Designing a minibinder for a Crp/Fnr family regulator

A methionine on one of the target's strands lies beneath the binder's first helix, in a site that combines hydrophobic side chains with charged loops. The target is a putative Crp/Fnr family transcriptional regulator from Desulfococcus, possibly just one domain of it. All structures here are computed, and each mutation's effect is inferred from those predictions rather than measured.

Target: MAVDLNLLEQLEMFEGLEHGDLEMVKALFNSIRVREGELLTRRGDPAQNFYIILSGNFMISFKDGKAFTLHEKGDVIGMSTMLEPFDYRGTTLALTDGEVLMAAGDKFNELLRGNARLSETIMRRLNDVIAQRRPFFNDEGASSDADSIAPEV

Starting binder: SEEDEEDRRELLIAIANPFGEMIRRAKDPDEVRSLLERASRIVSRVFGIDFEIPVEGLNIDLSQSREELAEKLLEVFREALKEKGLVDLLVLR

Predicted complex (target, then binder):
Amino acid sequence: MAVDLNLLEQLEMFEGLEHGDLEMVKALFNSIRVREGELLTRRGDPAQNFYIILSGNFMISFKDGKAFTLHEKGDVIGMSTMLEPFDYRGTTLALTDGEVLMAAGDKFNELLRGNARLSETIMRRLNDVIAQRRPFFNDEGASSDADSIAPEV
Amino acid sequence: SEEDEEDRRELLIAIANPFGEMIRRAKDPDEVRSLLERASRIVSRVFGIDFEIPVEGLNIDLSQSREELAEKLLEVFREALKEKGLVDLLVLR
């Protein structure tokens, strides 16, 4: 489905972008419906798609049973499309019916490579998300293995 | 398939964990019942089976501690894995 510019402006990832940048981003994304129980990503698969949640509750799980949930409009899934080795680090499952924006990762990367200012903004925002989620990727960090499920999302 | 067996095990464990956490945070018994029903639907869809968490058969007392209820959910998932020929769950706690 075609994506509305007003919707994109409301998302934290794209907040404050100039109109021309928003138009380029709009061209990359499609809105898709997700059913309860559908998988968006599988750990270890090549990371082909980047997603942004519009509605619904999702769970991302990692090796060793670490997991957290995502339920806020604008939460992102599939940052591995931009991170070597370009494989998904987690399995993402829809816990409810929902809706997401989806973009091909290679097209998103191509857009960013061609637009330095846009790239700086988007990558900075993605790095903030990565920092929030790093404790779930990093086995070197001290985390409780007995009681740990993802912190509040 | 044989290659998918590990993926199925990891996925079932991954499903059990967030539902256990949601149960620990649940504010009333109706929320716990709703969570168990949802978990049943998700497992059924993900694994292509007719799975239902037997709340009545487990004699679940919603006045029990939320930790005890979360542990019961994990045991139900472990038993389902055994009945479907899947391997034992990883230790999640």

The 93-residue binder begins with its first helix against the target's Met59 and Leu93, and its second against Glu36, Gly37 and Leu95. Each design is compared with the parent, the best design so far.

What do D7Q, E21K and M22F do together? Predicted affinity increases, and this design becomes the parent. The binder's Asp7 and Met22 have no steady contacts, whereas Gln7 hydrogen-bonds to the target's Arg42 and Arg43 backbone, and Phe22 rests on its Leu95 and Ile149. Position 21 moves from the target's Ile149 to Asp147, a suitable neighbor for lysine. Any of the three could contribute.

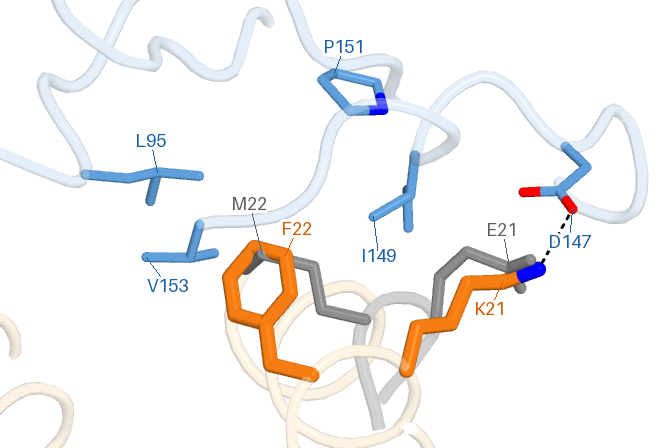
E21K and M22F, with old side chains in gray, new ones in orange, and target residues including Leu95, Asp147 and Ile149 in blue. In every panel, a dashed line is a polar contact in that particular model; a bond that most other predictions lack is treated as absent in the text.

How does the binder respond to E6K, I13V and R38M? Predicted affinity decreases sharply, so the parent stays. The complex can no longer be modelled with confidence. Of the three original residues, only Arg38 has a steady contact, a salt bridge to the target's Glu36 that methionine cannot form. That makes R38M the likeliest cause, though it is not tested alone.

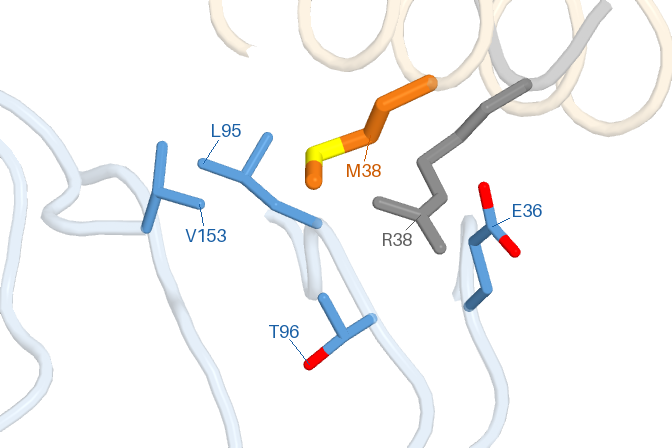
R38M beside the target's Glu36, Leu95 and Thr96.

What happens with P18Q, in the first helix? Predicted affinity increases, and Gln18 is carried forward. Proline touches the target's Met59, Leu95 and Ile149, while glutamine lies against Met59 and Thr69. The binder's Leu11 also reaches the target's Thr91, and its Arg38 hydrogen-bonds to the Leu95 backbone. Proline lacks the amide hydrogen a helix needs, so removing it may let the helix settle better.

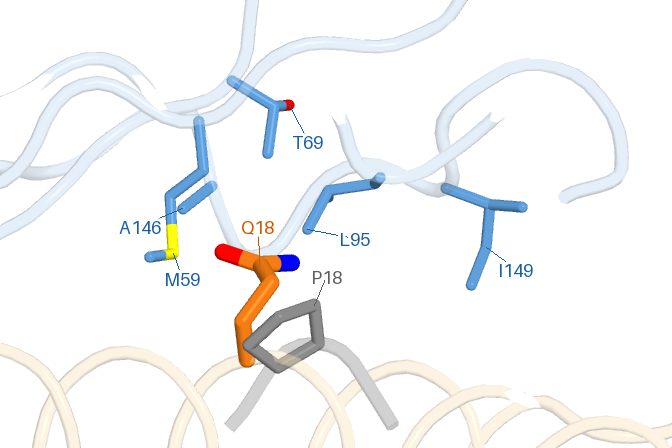
P18Q with the target's Met59, Thr69, Leu95 and Ile149.

And Q18N, which shortens that side chain? Predicted affinity holds about steady, and Gln18 stays. Asparagine keeps the contact with the target's Met59 but loses Thr69. This suggests that the preceding gain owes more to replacing proline than to reaching Thr69.

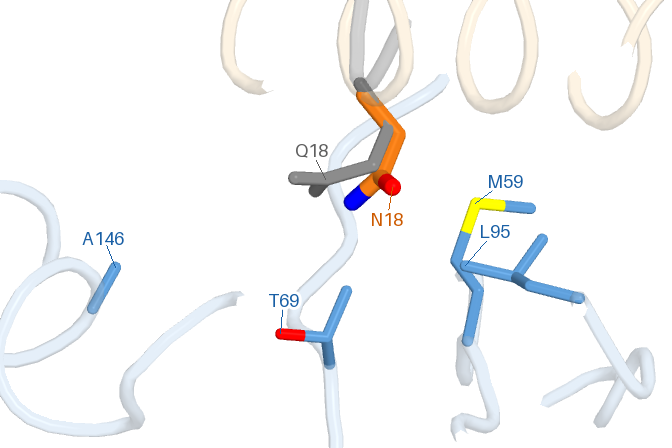
Q18N with the target's Met59 and Thr69.

What does K21I do? It leaves predicted affinity about the same and is not kept. In this parent, the binder's Lys21 forms a salt bridge with the target's Asp147, while isoleucine only grazes Ser144. The charge pair seems to be worth little, as is common where water competes for the charges.

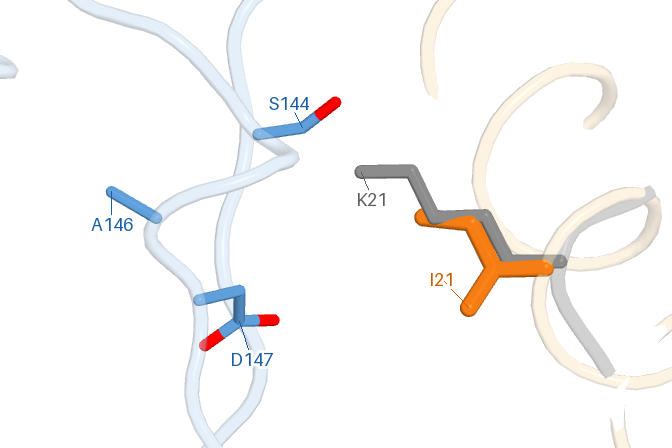
K21I near the target's Ser144 and Asp147.

How does Q7L fare? Predicted affinity increases, giving a new parent. Glutamine's hydrogen bond to the target's Arg43 backbone gives way to leucine lying against Arg42, whose long carbon stem can serve as a hydrophobic surface. The binder's Leu11 gains the target's Leu93, and its Glu10 leaves the like-charged Asp64. Both tighter packing and less repulsion may help.

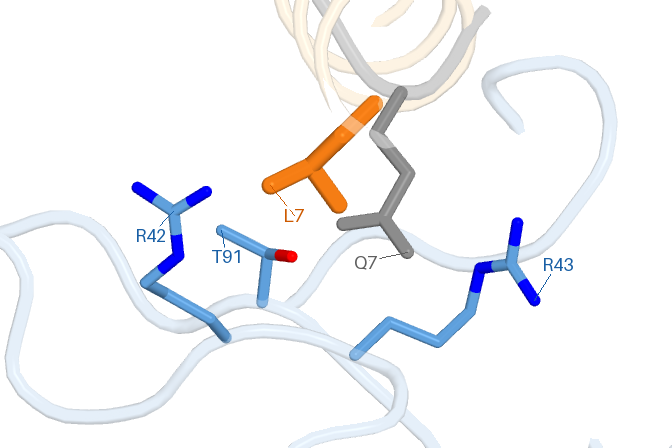
Q7L with the target's Arg42, Arg43 and Thr91.

What comes of combining D4Y, E10W and L92K? There is no real change in predicted affinity, and the parent stays. The binder's Asp4 and Glu10 give up salt bridges to the target's Arg42 and Arg43. Tyr4 finds no steady partner, but Trp10 spreads across the target's Arg43, Phe62, Lys63 and Asp64, and Lys92, previously an idle leucine, touches Ala150. Gains may offset losses, or neither may matter much.

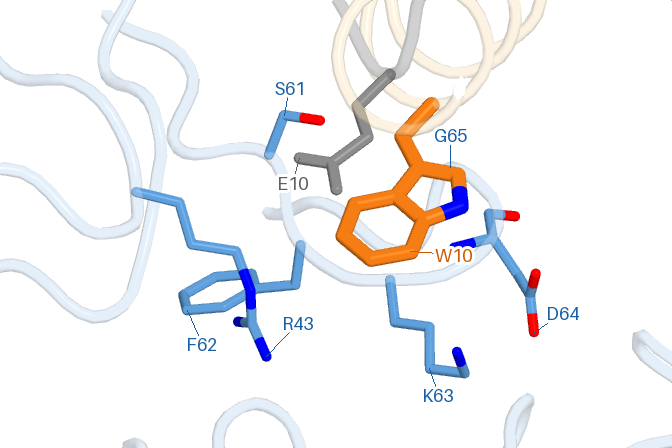
E10W with the target's Arg43, Phe62, Lys63 and Asp64.

What about K21L? Predicted affinity is again about level, so lysine remains. Leucine loses the contact with the target's Asp147 and makes no lasting replacement. As with isoleucine, the interface appears to manage without a charge here.

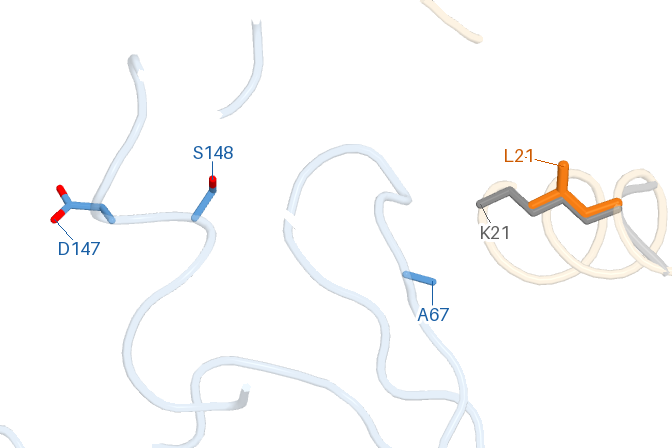
K21L near the target's Asp147 and Ser148.

Where do D4Q, Q18L and R41H lead? Predicted affinity decreases, and all three are dropped. Gln4 and His41 only brush the target's Arg42 and Glu36, where the old residues form salt bridges. Leu18 keeps the target's Met59 and Thr69 and adds Leu95, but the binder's Phe22 loses Leu95, and its Leu7 and Leu11 lose Arg42 and Leu93. The helix may be displaced, although no single mutation can be blamed.

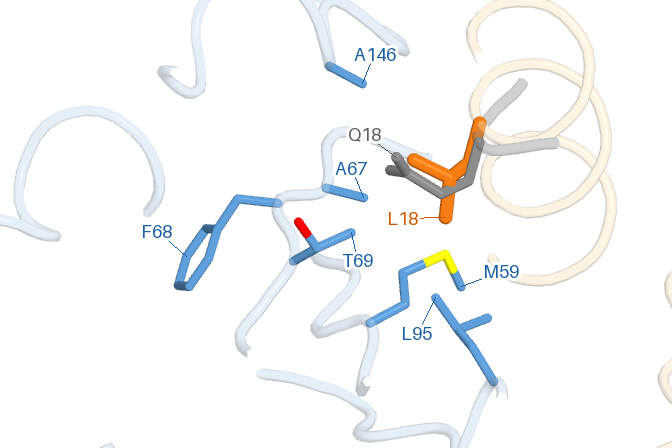
Q18L with the target's Met59, Thr69 and Leu95.

What is the effect of R93Q, at the binder's C-terminus? Predicted affinity hardly moves, and the parent is retained. The binder's Arg93 only skims the target's Asp64, and glutamine has no steady contact, so there is probably little to lose. The binder's Leu7 also slips off the target's Arg42, without apparent cost.

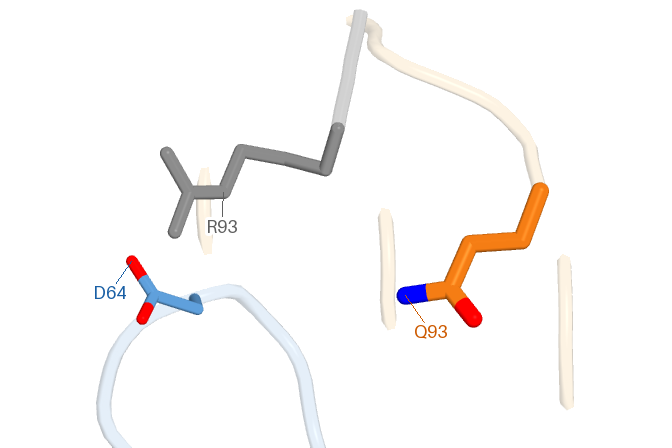
R93Q near the target's Asp64, with the old binder laid onto the new pose.

How do D4A, E10F and F22I play out? A large decrease in predicted affinity follows, and the parent stays. The salt bridges to the target's Arg42 and Arg43 disappear, with Phe10 lying on Lys63 and Asp64 instead. Ile22 touches the target's Val153 rather than Leu95, and the binder's Leu11 loses Leu93. Since the design with D4Y and E10W tolerates losing both bridges, suspicion falls on F22I, but that mutation is not isolated.

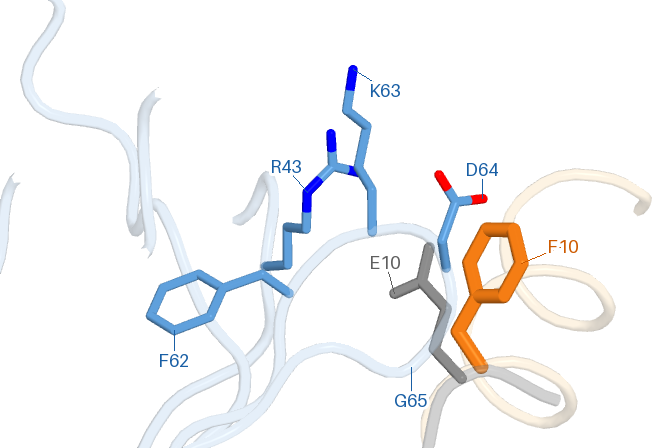
E10F with the target's Arg43, Lys63 and Asp64.

What does K21P bring? Predicted affinity decreases, and lysine is kept. The contact with the target's Asp147 goes, while the binder's Gln18 gains packing and a backbone hydrogen bond at the target's Ala67. Isoleucine and leucine also lose Asp147 without penalty, so proline's disruption of the helix is the more plausible cause.

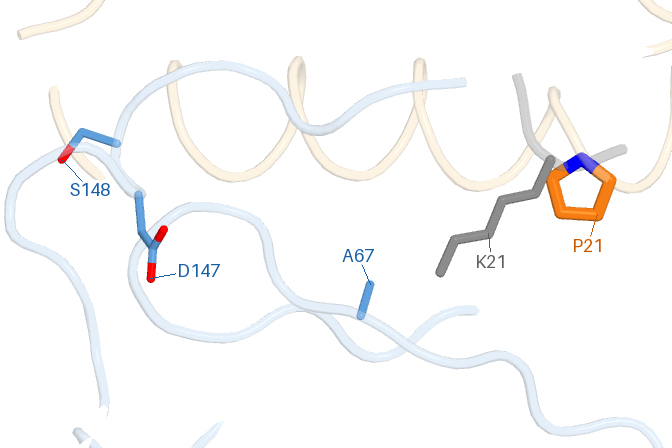
K21P near the target's Ala67 and Asp147.

How does I13L compare with the parent? Predicted affinity is essentially unchanged, and Ile13 stays. Both isomers rest against the target's Gly65, which has no side chain and probably does little to distinguish their shapes.

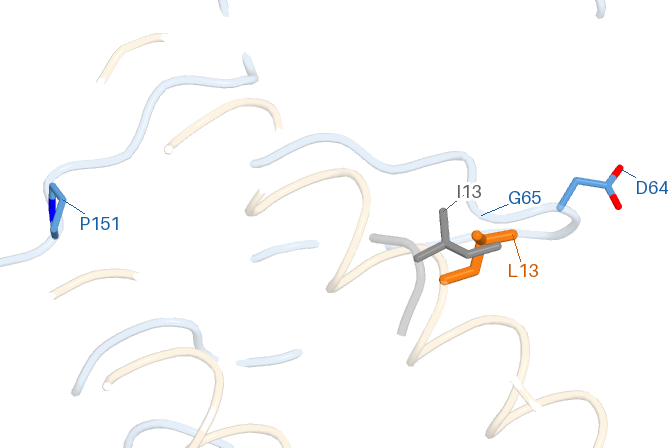
I13L with the target's Asp64 and Gly65.

What happens when R93K swaps one basic residue for another? The design matches the parent in predicted affinity and is not adopted. Arginine's glancing contact with the target's Asp64 is lost, and lysine finds no other. With the glutamine result, this suggests that the binder's tail contributes little.

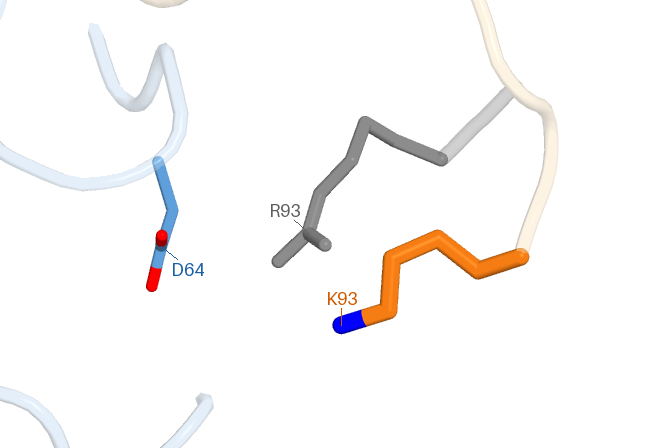
R93K near the target's Asp64.

And G20I, in the first helix? Predicted affinity stays about where it is, so glycine remains. Neither residue contacts the target steadily, and the added hydrophobic bulk apparently has nothing to bury itself against.

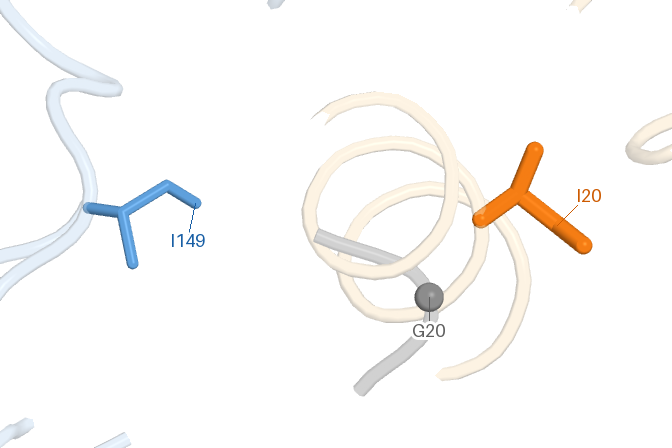
G20I with the target's Ile149.

What follows from E6D? Predicted affinity shows little change, and the mutation is set aside. The binder's Glu6 just brushes the target's Arg43, and the shorter aspartate has no steady contact. So marginal an interaction seems dispensable.

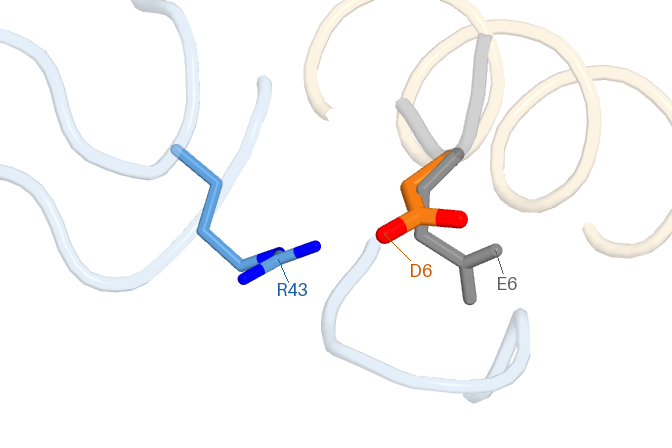
E6D near the target's Arg43.

What does E10I do? Predicted affinity is about the same, and Glu10 stays. Isoleucine gives up the salt bridge to the target's Arg43 but keeps the packing against Lys63. This single mutation suggests that the bridge is optional, in agreement with the design carrying Trp10.

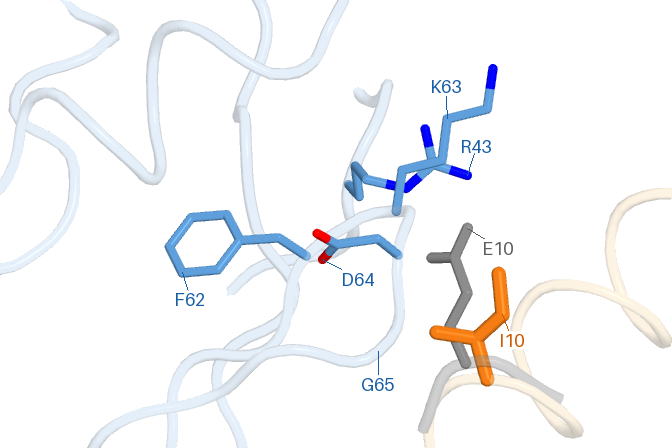
E10I with the target's Arg43 and Lys63.

The best design overall is the one produced by Q7L. It differs from the start by D7L, P18Q, E21K and M22F, with a confidently modelled interface and a large increase in predicted affinity.

Final binder: SEEDEELRRELLIAIANQFGKFIRRAKDPDEVRSLLERASRIVSRVFGIDFEIPVEGLNIDLSQSREELAEKLLEVFREALKEKGLVDLLVLR

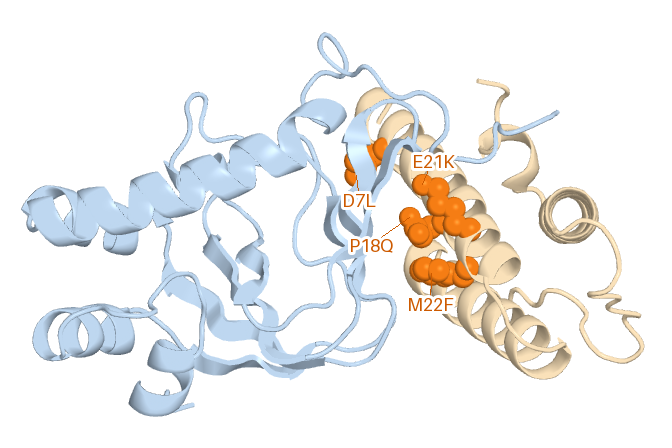
The final complex, with the target pale blue, the binder pale orange, and side chains that differ from the start as orange spheres.

The predictions favor an unbroken first helix laid across the target's Met59, Leu93 and Leu95. On the binder, that means leucine at 7 against the target's Arg42, and glutamine or asparagine at 18 over Met59. Phenylalanine at 22 on the target's Leu95 also looks valuable, though it is only changed alongside other mutations. The binder's Ala14 on Met59, and its Leu11, Ile15, Ile42 and Val46 around Leu93, complete the hydrophobic contact but are never varied.

Among the charges, the binder's Arg38 and Arg41, both paired with the target's Glu36, look most worth preserving, again on evidence from combined mutations. Binder positions 6, 10, 13, 20, 21 and 93 accept some substitution with little predicted effect. The predictions argue against proline at 18 or 21, and suggest caution with any change that pulls the first helix away from the target's Leu93 and Leu95.